Designing a nanobody against 5-carboxymethyl-2-hydroxymuconate isomerase

Target, 5-carboxymethyl-2-hydroxymuconate isomerase from Francisellaceae: MPHIIVEVSQKFDKQIVNNIIQKAQEYLINNLPTKLETFKNRVYVYDSCMVGGLTSEELIHLTIKILSGRRQEHLVNIANQLRSLLAKYLDTISLETKNYTLTLEILELAPAYVN

Starting nanobody, numbered sequentially along the chain: DVQLVESGGGLVQAGGSLRLSCAASGFTFSTSYMYWGRQAPGKGREWVSGILGLSGSTAYASSVKGRFTISRDNAKNTLYLQMNNLKPEDTALYYCVKENYGFSPDDYDSPLDDYWGQGTQVTVSS

Here is the predicted structure of the unmutated complex.
């Protein structure tokens, strides 16, 4: 039941943002017992951003919500690996926006989650 | 085991075309990011083009954009590279590569090395 939520500015091309979601989804399908049809993904476009007090730095932030039951150490490993794979991808495609910070967190869905 | 077998390389004159193929097995091809890499004589490995498994979205190195087309057939577990308007600087050993999504539970979060095939030689004469 993964939810992939991406927060970005309008400076990022819609196709690139969609590719970030698809890459994250591919990683999760290969590394968790989850199926494509259970994913619920979306993009939030923020109006303004400040990173370390600078408005010139952009933020790409992924929030991934998954069912509970995995050890915290494993969730940290998944988050680090996925961030590294996304960073490698963005660097490889020569992203026009060079000043960005990529962050990612994995959260557990609440016990009262229904679908 | 991951297996990647490239074919379709050869000798071609500048301006010519070749189509590379890669037969893949030992993993779920349809959800894997795949790419072509190359290594010219005396140079390091260079990323050429990649394609996402689910969306089929593609990306290209600036040196090949407009001349090369990556594609995949998920039903046949096959990756392709159509190379048109070949130049002598395209001469290289071309590799089919599967991105390694695996992660050791050990102390490090460093990316594991990707899976590289044996390569197929492309030689472009003047």
């Amino acid at each position: 039941m993964p939810h992939i939520i991406v927060e970005v500015s309008q400076k990022f091309d819609k196709q690139i943002v969609n590719n970030i979601i698809q890459k994250a989804q591919e990683y999760l399908i290969n590394n968790l017992p989850t199926k494509l049809e259970t994913f619920k993904n979306r993009v939030y476009v923020y109006d303004s951003c400040m990173v370390g007090g600078l408005t010139s730095e952009e933020l790409i932030h992924l929030t991934i919500k998954i069912l509970s039951g995995r050890r915290q150490e494993h969730l940290v490993n998944i988050a680090n690996q996925l961030r590294s794979l996304l960073a490698k991808y963005l660097d490889t495609i020569s992203l026009e926006t060079k000043n960005y910070t990529l962050t990612l967190e994995i959260l557990e869905l609440a016990p009262a989650y229904v679908n | 085991d991951v297996q990647l077998v490239e074919s379709g390389g050869g000798l071609v004159q500048a301006g010519g075309s070749l189509r590379l193929s890669c037969a893949a097995s030992g993993f779920t091809f349809s959800t894997s990011y795949m790419y072509w890499g190359r290594q010219a004589p005396g140079k390091g490995r260079e990323w050429v083009s990649g394609i996402l498994g689910l969306s089929g979205s593609t990306a290209y190195a600036s040196s090949v954009k407009g001349r090369f087309t990556i594609s995949r057939d998920n039903a046949k577990n096959t990756l392709y590279l159509q190379m048109n308007n070949l130049k002598p600087e395209d001469t290289a050993l071309y590799y089919c590569v599967k991105e390694n999504y695996g992660f050791s539970p050990d102390d490090y979060d460093s990316p594991l090395d990707d899976y590289w095939g044996q390569g197929t030689q492309v030689t472009v004469s003047s």

All structures and binding effects described here are predicted by computer, not measured in a lab.

Round 1. With T31V/E99S/Y101Q, the modelled interface deteriorates sharply from the starting design, which remains the running best. Originally, the binder's CDR1 residue Thr31 hydrogen-bonds through the backbone to target Asn30. In CDR3, Glu99 forms a salt bridge with target Lys23, while Tyr101 hydrogen-bonds to target Glu26 and lies against its Tyr27, Asn30 and Leu85. The variant has no reliable placement, so its contacts are unknown. Serine cannot supply the charge for that salt bridge, a plausible cost, but the blame cannot be divided among the swaps.

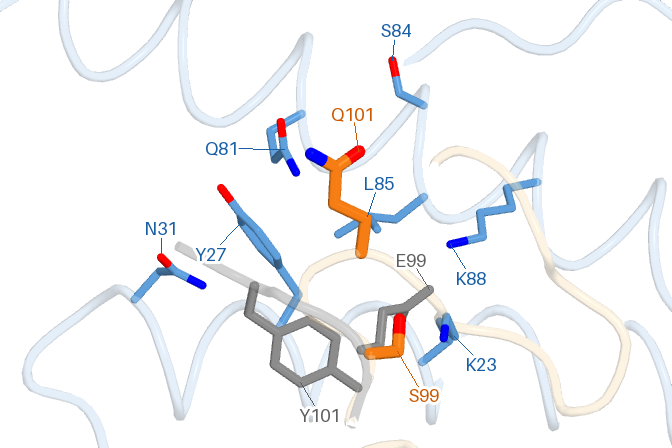
Y101Q and E99S laid onto the earlier pose near target Lys23, Tyr27 and Leu85, with old side chains in gray, new ones in orange and target residues in blue. Here and below, any dashes link polar atoms that lie close in one sampled model; some don't hold up in repeat predictions, and the text doesn't count them.

Round 2. S32T leaves predicted affinity about where it was. The binder's Ser32, in CDR1, only grazes target Glu26, and threonine brushes both Glu26 and Asn30. The hydroxyl is preserved, and the extra methyl apparently finds little to rest on. Ser32 stays.

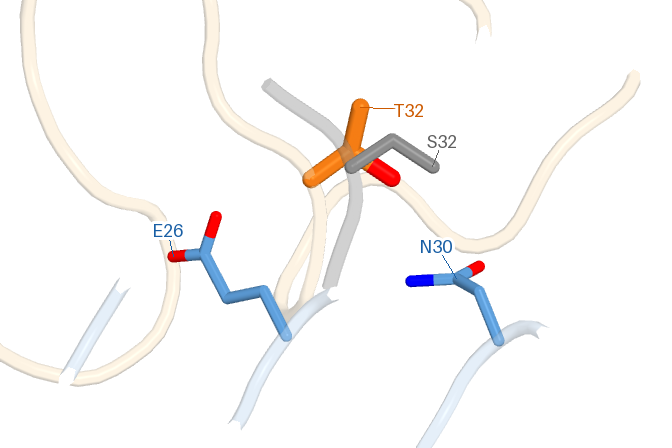
S32T beside target Glu26 and Asn30.

Round 3. Y33L/Y101K is predicted to bind far more weakly, and is dropped. In the running best, CDR1's Tyr33 rests against target Tyr89, and CDR3's Tyr101 reaches target Glu26 and Leu85. No convincing complex emerges once both rings are gone. Leucine may fit the target's tyrosine less well, or lysine may bring positive charge too near target Lys23, but neither idea is tested separately.

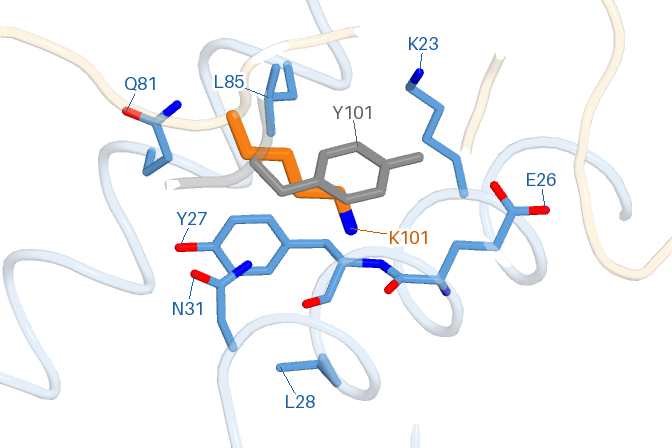
Y101K laid onto the earlier pose, among target Lys23, Glu26, Tyr27 and Leu85.

Round 4. E99F/Y101V is expected to reduce affinity substantially. These CDR3 swaps remove the carboxylate that pairs with target Lys23 and the hydroxyl available to target Glu26. Hydrophobic side chains might suit the target's nearby Leu85, but they offer its charged residues no partner. That is only an inference, since the variant's binding position is uncertain. The starting design is still the running best.

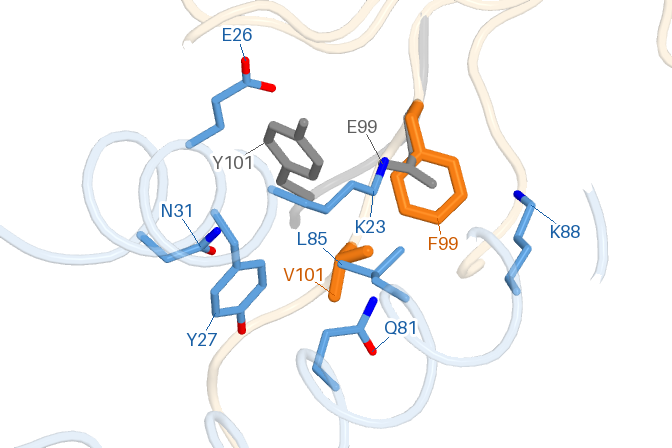
Y101V and E99F laid onto the earlier pose, near target Lys23, Glu26, Leu85 and Lys88.

Round 5. For G102R/L112N/D114E, all in CDR3, the prediction is much weaker binding. Beforehand, the binder's Gly102 scarcely meets target Gln81, Leu112 has no consistent partner, and Asp114 forms a salt bridge with target Lys88. Afterwards there is no dependable pose. Glutamate keeps the negative charge, so charge at binder position 114 is not enough to sustain this variant. Its longer reach, or a loop reshaped by the other swaps, could be responsible. None is kept.

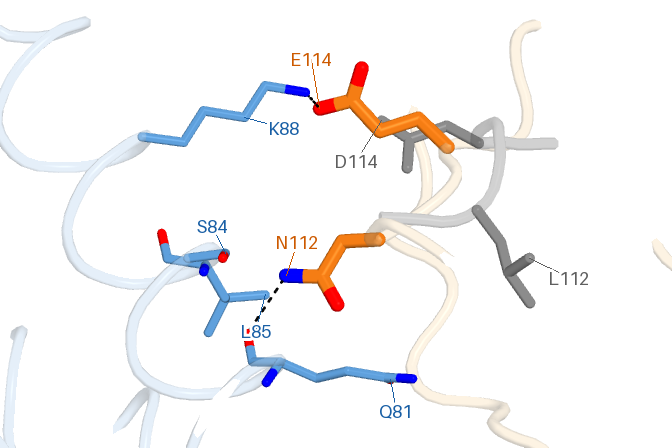
L112N and D114E, with target Gln81, Ser84, Leu85 and Lys88.

Round 6. Under Y33R/G53E/S57V, the modelled interface deteriorates badly, and the running best is unchanged. The original Tyr33 in CDR1 contacts target Tyr89. In CDR2, the backbone of Gly53 hydrogen-bonds to target Glu26, and Ser57 hydrogen-bonds to target Asn19. The variant cannot be placed with confidence. A glutamate at binder position 53 could be repelled by target Glu26, and valine lacks serine's hydroxyl, though the arginine may contribute too.

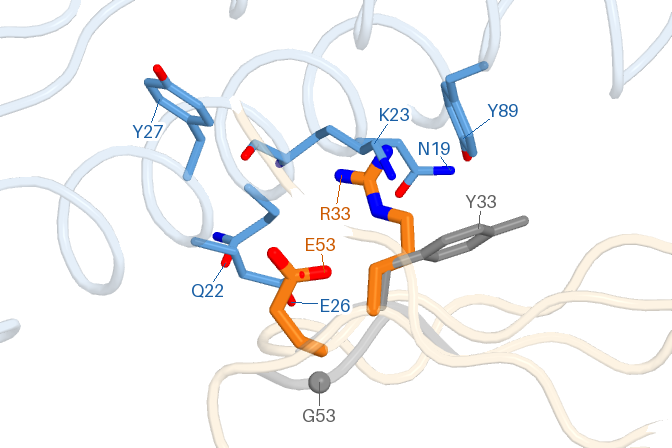
Y33R and G53E laid onto the earlier pose, near target Lys23, Glu26 and Tyr89.

Round 7. P111D makes no appreciable difference to predicted binding. The binder's Pro111, in CDR3, has only glancing contact with target Gln81 and Ser84, and aspartate makes no lasting contact at all. Little seems to be given up or gained, and the proline is retained.

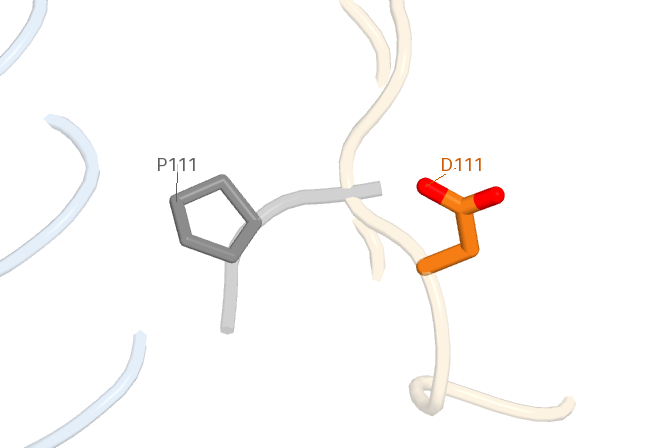
P111D, with the old binder laid onto the new pose and no target residue near enough to draw.

Round 8. G53W is expected to enhance affinity greatly, and becomes the running best. The new CDR2 tryptophan keeps glycine's backbone hydrogen bond to target Glu26, adds one from its side chain, and packs against the same residue. This probably works because an indole offers both an NH for the carboxylate and a flat face for the glutamate's carbon chain.

The rest of the interface shifts as well. Binder Ala59 meets target Gln15, binder Lys65 pairs with target Asp13, and binder Pro111 settles on target Ser84. Meanwhile, binder Glu99 and Tyr101 lose contact with target Leu85, and Tyr101 gives up its hydrogen bond to Glu26. As the only swap, the tryptophan accounts for the net gain.

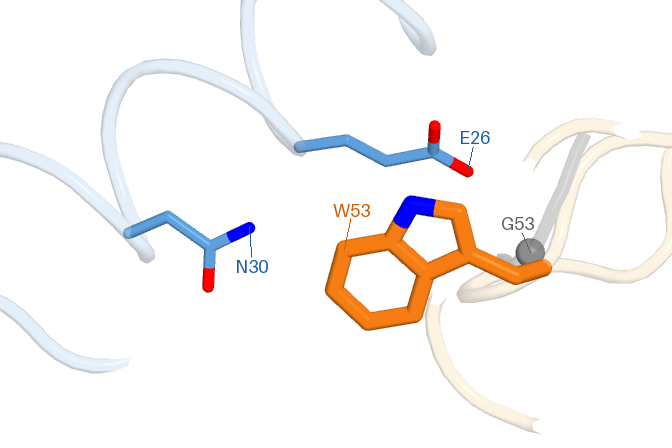
G53W next to target Glu26 and Asn30.

Round 9. With D114L, the binder is predicted to bind much more weakly than the running best. This lone CDR3 swap removes the aspartate that pairs with target Lys88, and no trustworthy pose remains. Leucine is similar in size but cannot balance the lysine's charge, so the lost salt bridge is the likeliest explanation, although an effect on loop shape is possible. Asp114 stays.

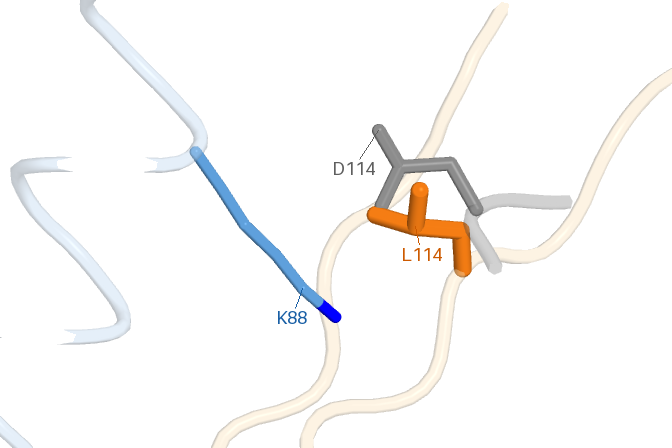
D114L with target Lys88.

Round 10. The modelled interface improves with L52F/S55F/A59S, and all these CDR2 swaps enter the running best. Binder Phe52 covers target Asn19, Gln22, Lys23 and Glu26 as leucine did, and also reaches Tyr89. Where binder Ser55 only skimmed target Gln22 and Glu26, Phe55 packs against Leu36. Binder Ser59 gives up alanine's contact with target Gln15 and sits loosely near Asn19 and Tyr89.

Elsewhere, binder Trp53 and Leu54 gain contact with target Ile29, and Thr31 recovers its backbone bond to target Asn30. The binder loses hydrogen bonds to target Asn19 and Gln15, along with the salt bridge to Asp13. Broader hydrophobic packing seems to outweigh those polar losses, though no single swap can be credited.

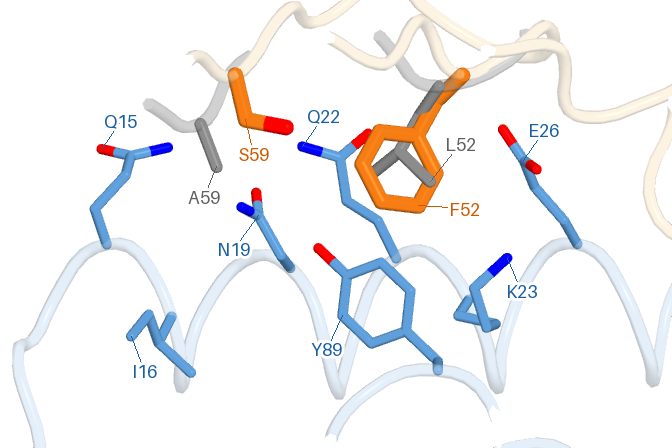
L52F and A59S among target Gln15, Asn19, Gln22, Lys23, Glu26 and Tyr89.

Round 11. L54F/S59R/F103N is expected to reduce affinity steeply, and is set aside. In the running best, CDR2's Leu54 nestles among target Gln25, Glu26, Ile29 and Leu36, with a backbone bond to Glu26. Binder Ser59 is peripheral, and CDR3's Phe103 lies on target Gln81 and Ser84. The variant finds no convincing placement. A ring may be too bulky for the leucine's niche, and asparagine offers less packing surface than phenylalanine, but the arginine cannot be ruled out.

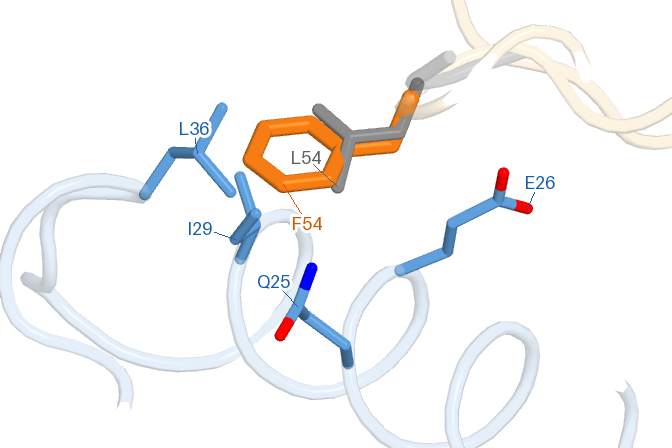
L54F laid onto the earlier pose, with target Gln25, Glu26, Ile29 and Leu36.

Round 12. Y101T/P111Q is predicted to bind more tightly, and takes over as the running best. By this stage the binder's Tyr101 packs only on target Leu85, and the smaller threonine preserves that contact. Further along CDR3, Gln111 keeps the contact that proline now makes with target Lys88 and adds a hydrogen bond to the backbone of target Ser84.

That bond is a plausible source of the gain, since glutamine has a flexible reach and an amide donor, which proline and aspartate lack. The swaps are not tested apart, however. The result also shows that binder position 101 need not be aromatic here, even though earlier combinations that removed the tyrosine fared poorly.

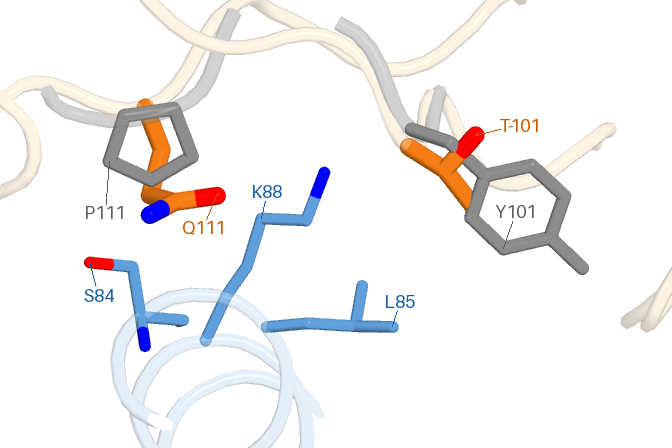
P111Q and Y101T alongside target Ser84, Leu85 and Lys88.

Round 13. Y108W is expected to leave affinity essentially unchanged. CDR3's Tyr108 hydrogen-bonds to target Asn77, lies against Asn80 and Gln81, and makes a backbone bond to Ser84. Tryptophan holds none of these steadily, and binder Phe52 also loses touch with target Tyr89. The contacts do not explain why this costs so little. The running best keeps Tyr108.

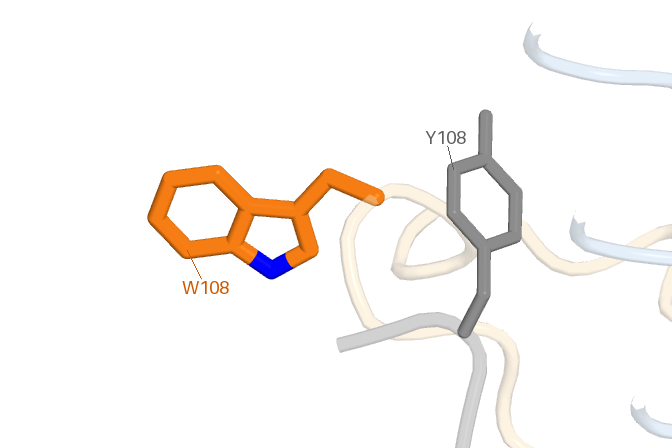
Y108W, with the old binder laid onto the new pose and no target residue within drawing range.

Round 14. On making F52L/F55S, the modelled interface deteriorates markedly. Both CDR2 positions return to their starting residues. Binder Leu52 still covers target Asn19, Gln22, Lys23 and Glu26 but falls short of Tyr89, and Ser55 trades packing on target Leu36 for a hydrogen bond to Gln22. Binder Ser57 loses its own bond to Gln22, and Tyr108 its backbone bond to target Ser84. Because Ser59 is still present, this supports the phenylalanines as a pair, without showing which matters more. Both are kept.

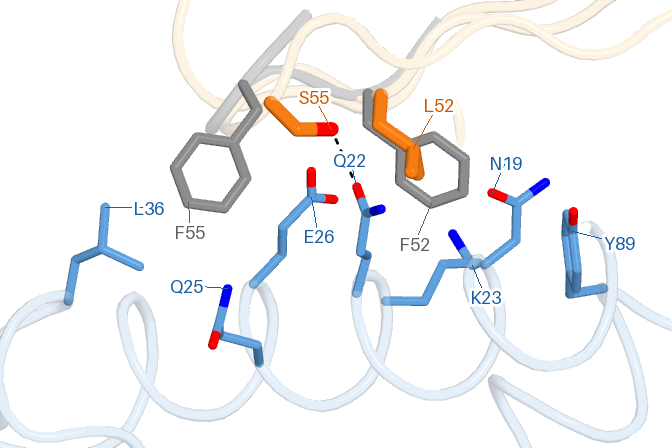
F52L and F55S, with target Asn19, Gln22, Lys23, Glu26, Leu36 and Tyr89.

Round 15. Far weaker binding is predicted for F52S/L54Y. In CDR2, serine replaces the broad footprint of Phe52 with faint contact to target Gln22 and Glu26. Binder Tyr54 still meets target Leu36 but loses leucine's packing on Gln25, Glu26 and Ile29, as well as the backbone bond to Glu26. One side chain may be too small and the other too large for the loop to sit closely on the helix. Neither is carried forward.

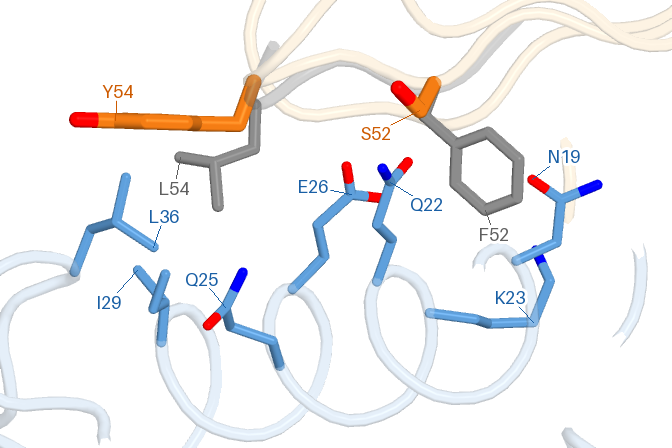
L54Y and F52S near target Gln22, Gln25, Glu26, Ile29 and Leu36.

Round 16. W53R/S57N/E99L is expected to reduce affinity heavily, so the running best stands. The swaps replace CDR2's Trp53, which grips target Glu26 and Ile29, and Ser57, which hydrogen-bonds to target Gln22. They also remove CDR3's Glu99, which touches target Leu85 and pairs with Lys23. No reliable complex results. Arginine could in principle pair with Glu26, but any such benefit does not rescue a variant lacking both the indole and the Lys23 salt bridge.

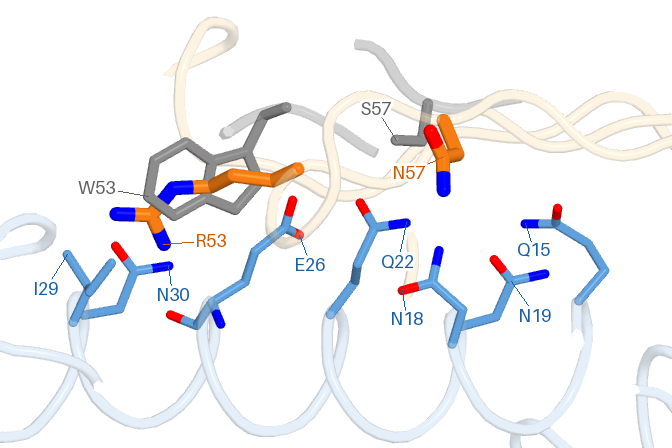
W53R and S57N laid onto the earlier pose, near target Asn19, Gln22, Glu26 and Ile29.

The best design overall comes from round 12. It carries L52F/G53W/S55F/A59S/Y101T/P111Q, has a confidently modelled interface, and is predicted to bind far more tightly than the start.

Final sequence: DVQLVESGGGLVQAGGSLRLSCAASGFTFSTSYMYWGRQAPGKGREWVSGIFWLFGSTSYASSVKGRFTISRDNAKNTLYLQMNNLKPEDTALYYCVKENTGFSPDDYDSQLDDYWGQGTQVTVSS

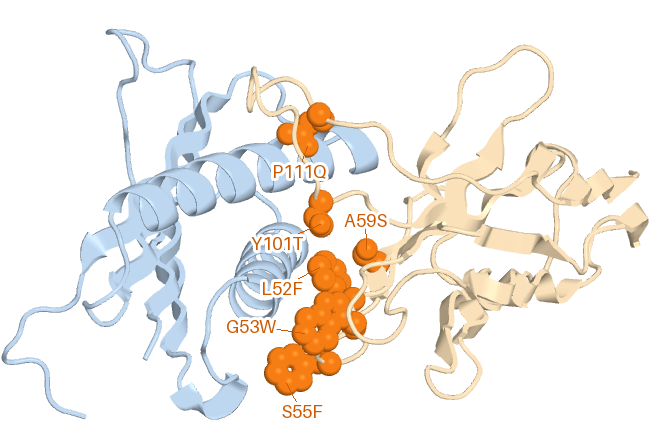
The whole final complex, with the target in pale blue, the binder in pale orange and side chains that differ from the start as orange spheres.

The predictions favor a binder whose CDR2 presses large, mostly hydrophobic side chains onto the helical surface around target Glu26. The clearest gain is tryptophan at binder position 53, which both hydrogen-bonds to that glutamate and packs on it. Around it, they favor phenylalanines at 52 and 55, reaching target Tyr89 and Leu36, and leucine at 54 against target Ile29.

In CDR3, they favor acids facing the target's lysines: Asp114 for Lys88, supported by a single swap, and Glu99 for Lys23, supported only by combinations. Thr101 on target Leu85 and Gln111 at target Ser84 are favored together. Binder Phe103 adds packing on target Gln81, Ser84 and Leu85, and framework Trp47 on target Thr92 and Ile93. The swaps tried at binder positions 32 and 108 matter little.

The predictions argue against removing either acid or shrinking the CDR2 phenylalanines. They also caution against a charge at binder position 53 or a ring at 54, although those were only tried alongside other swaps.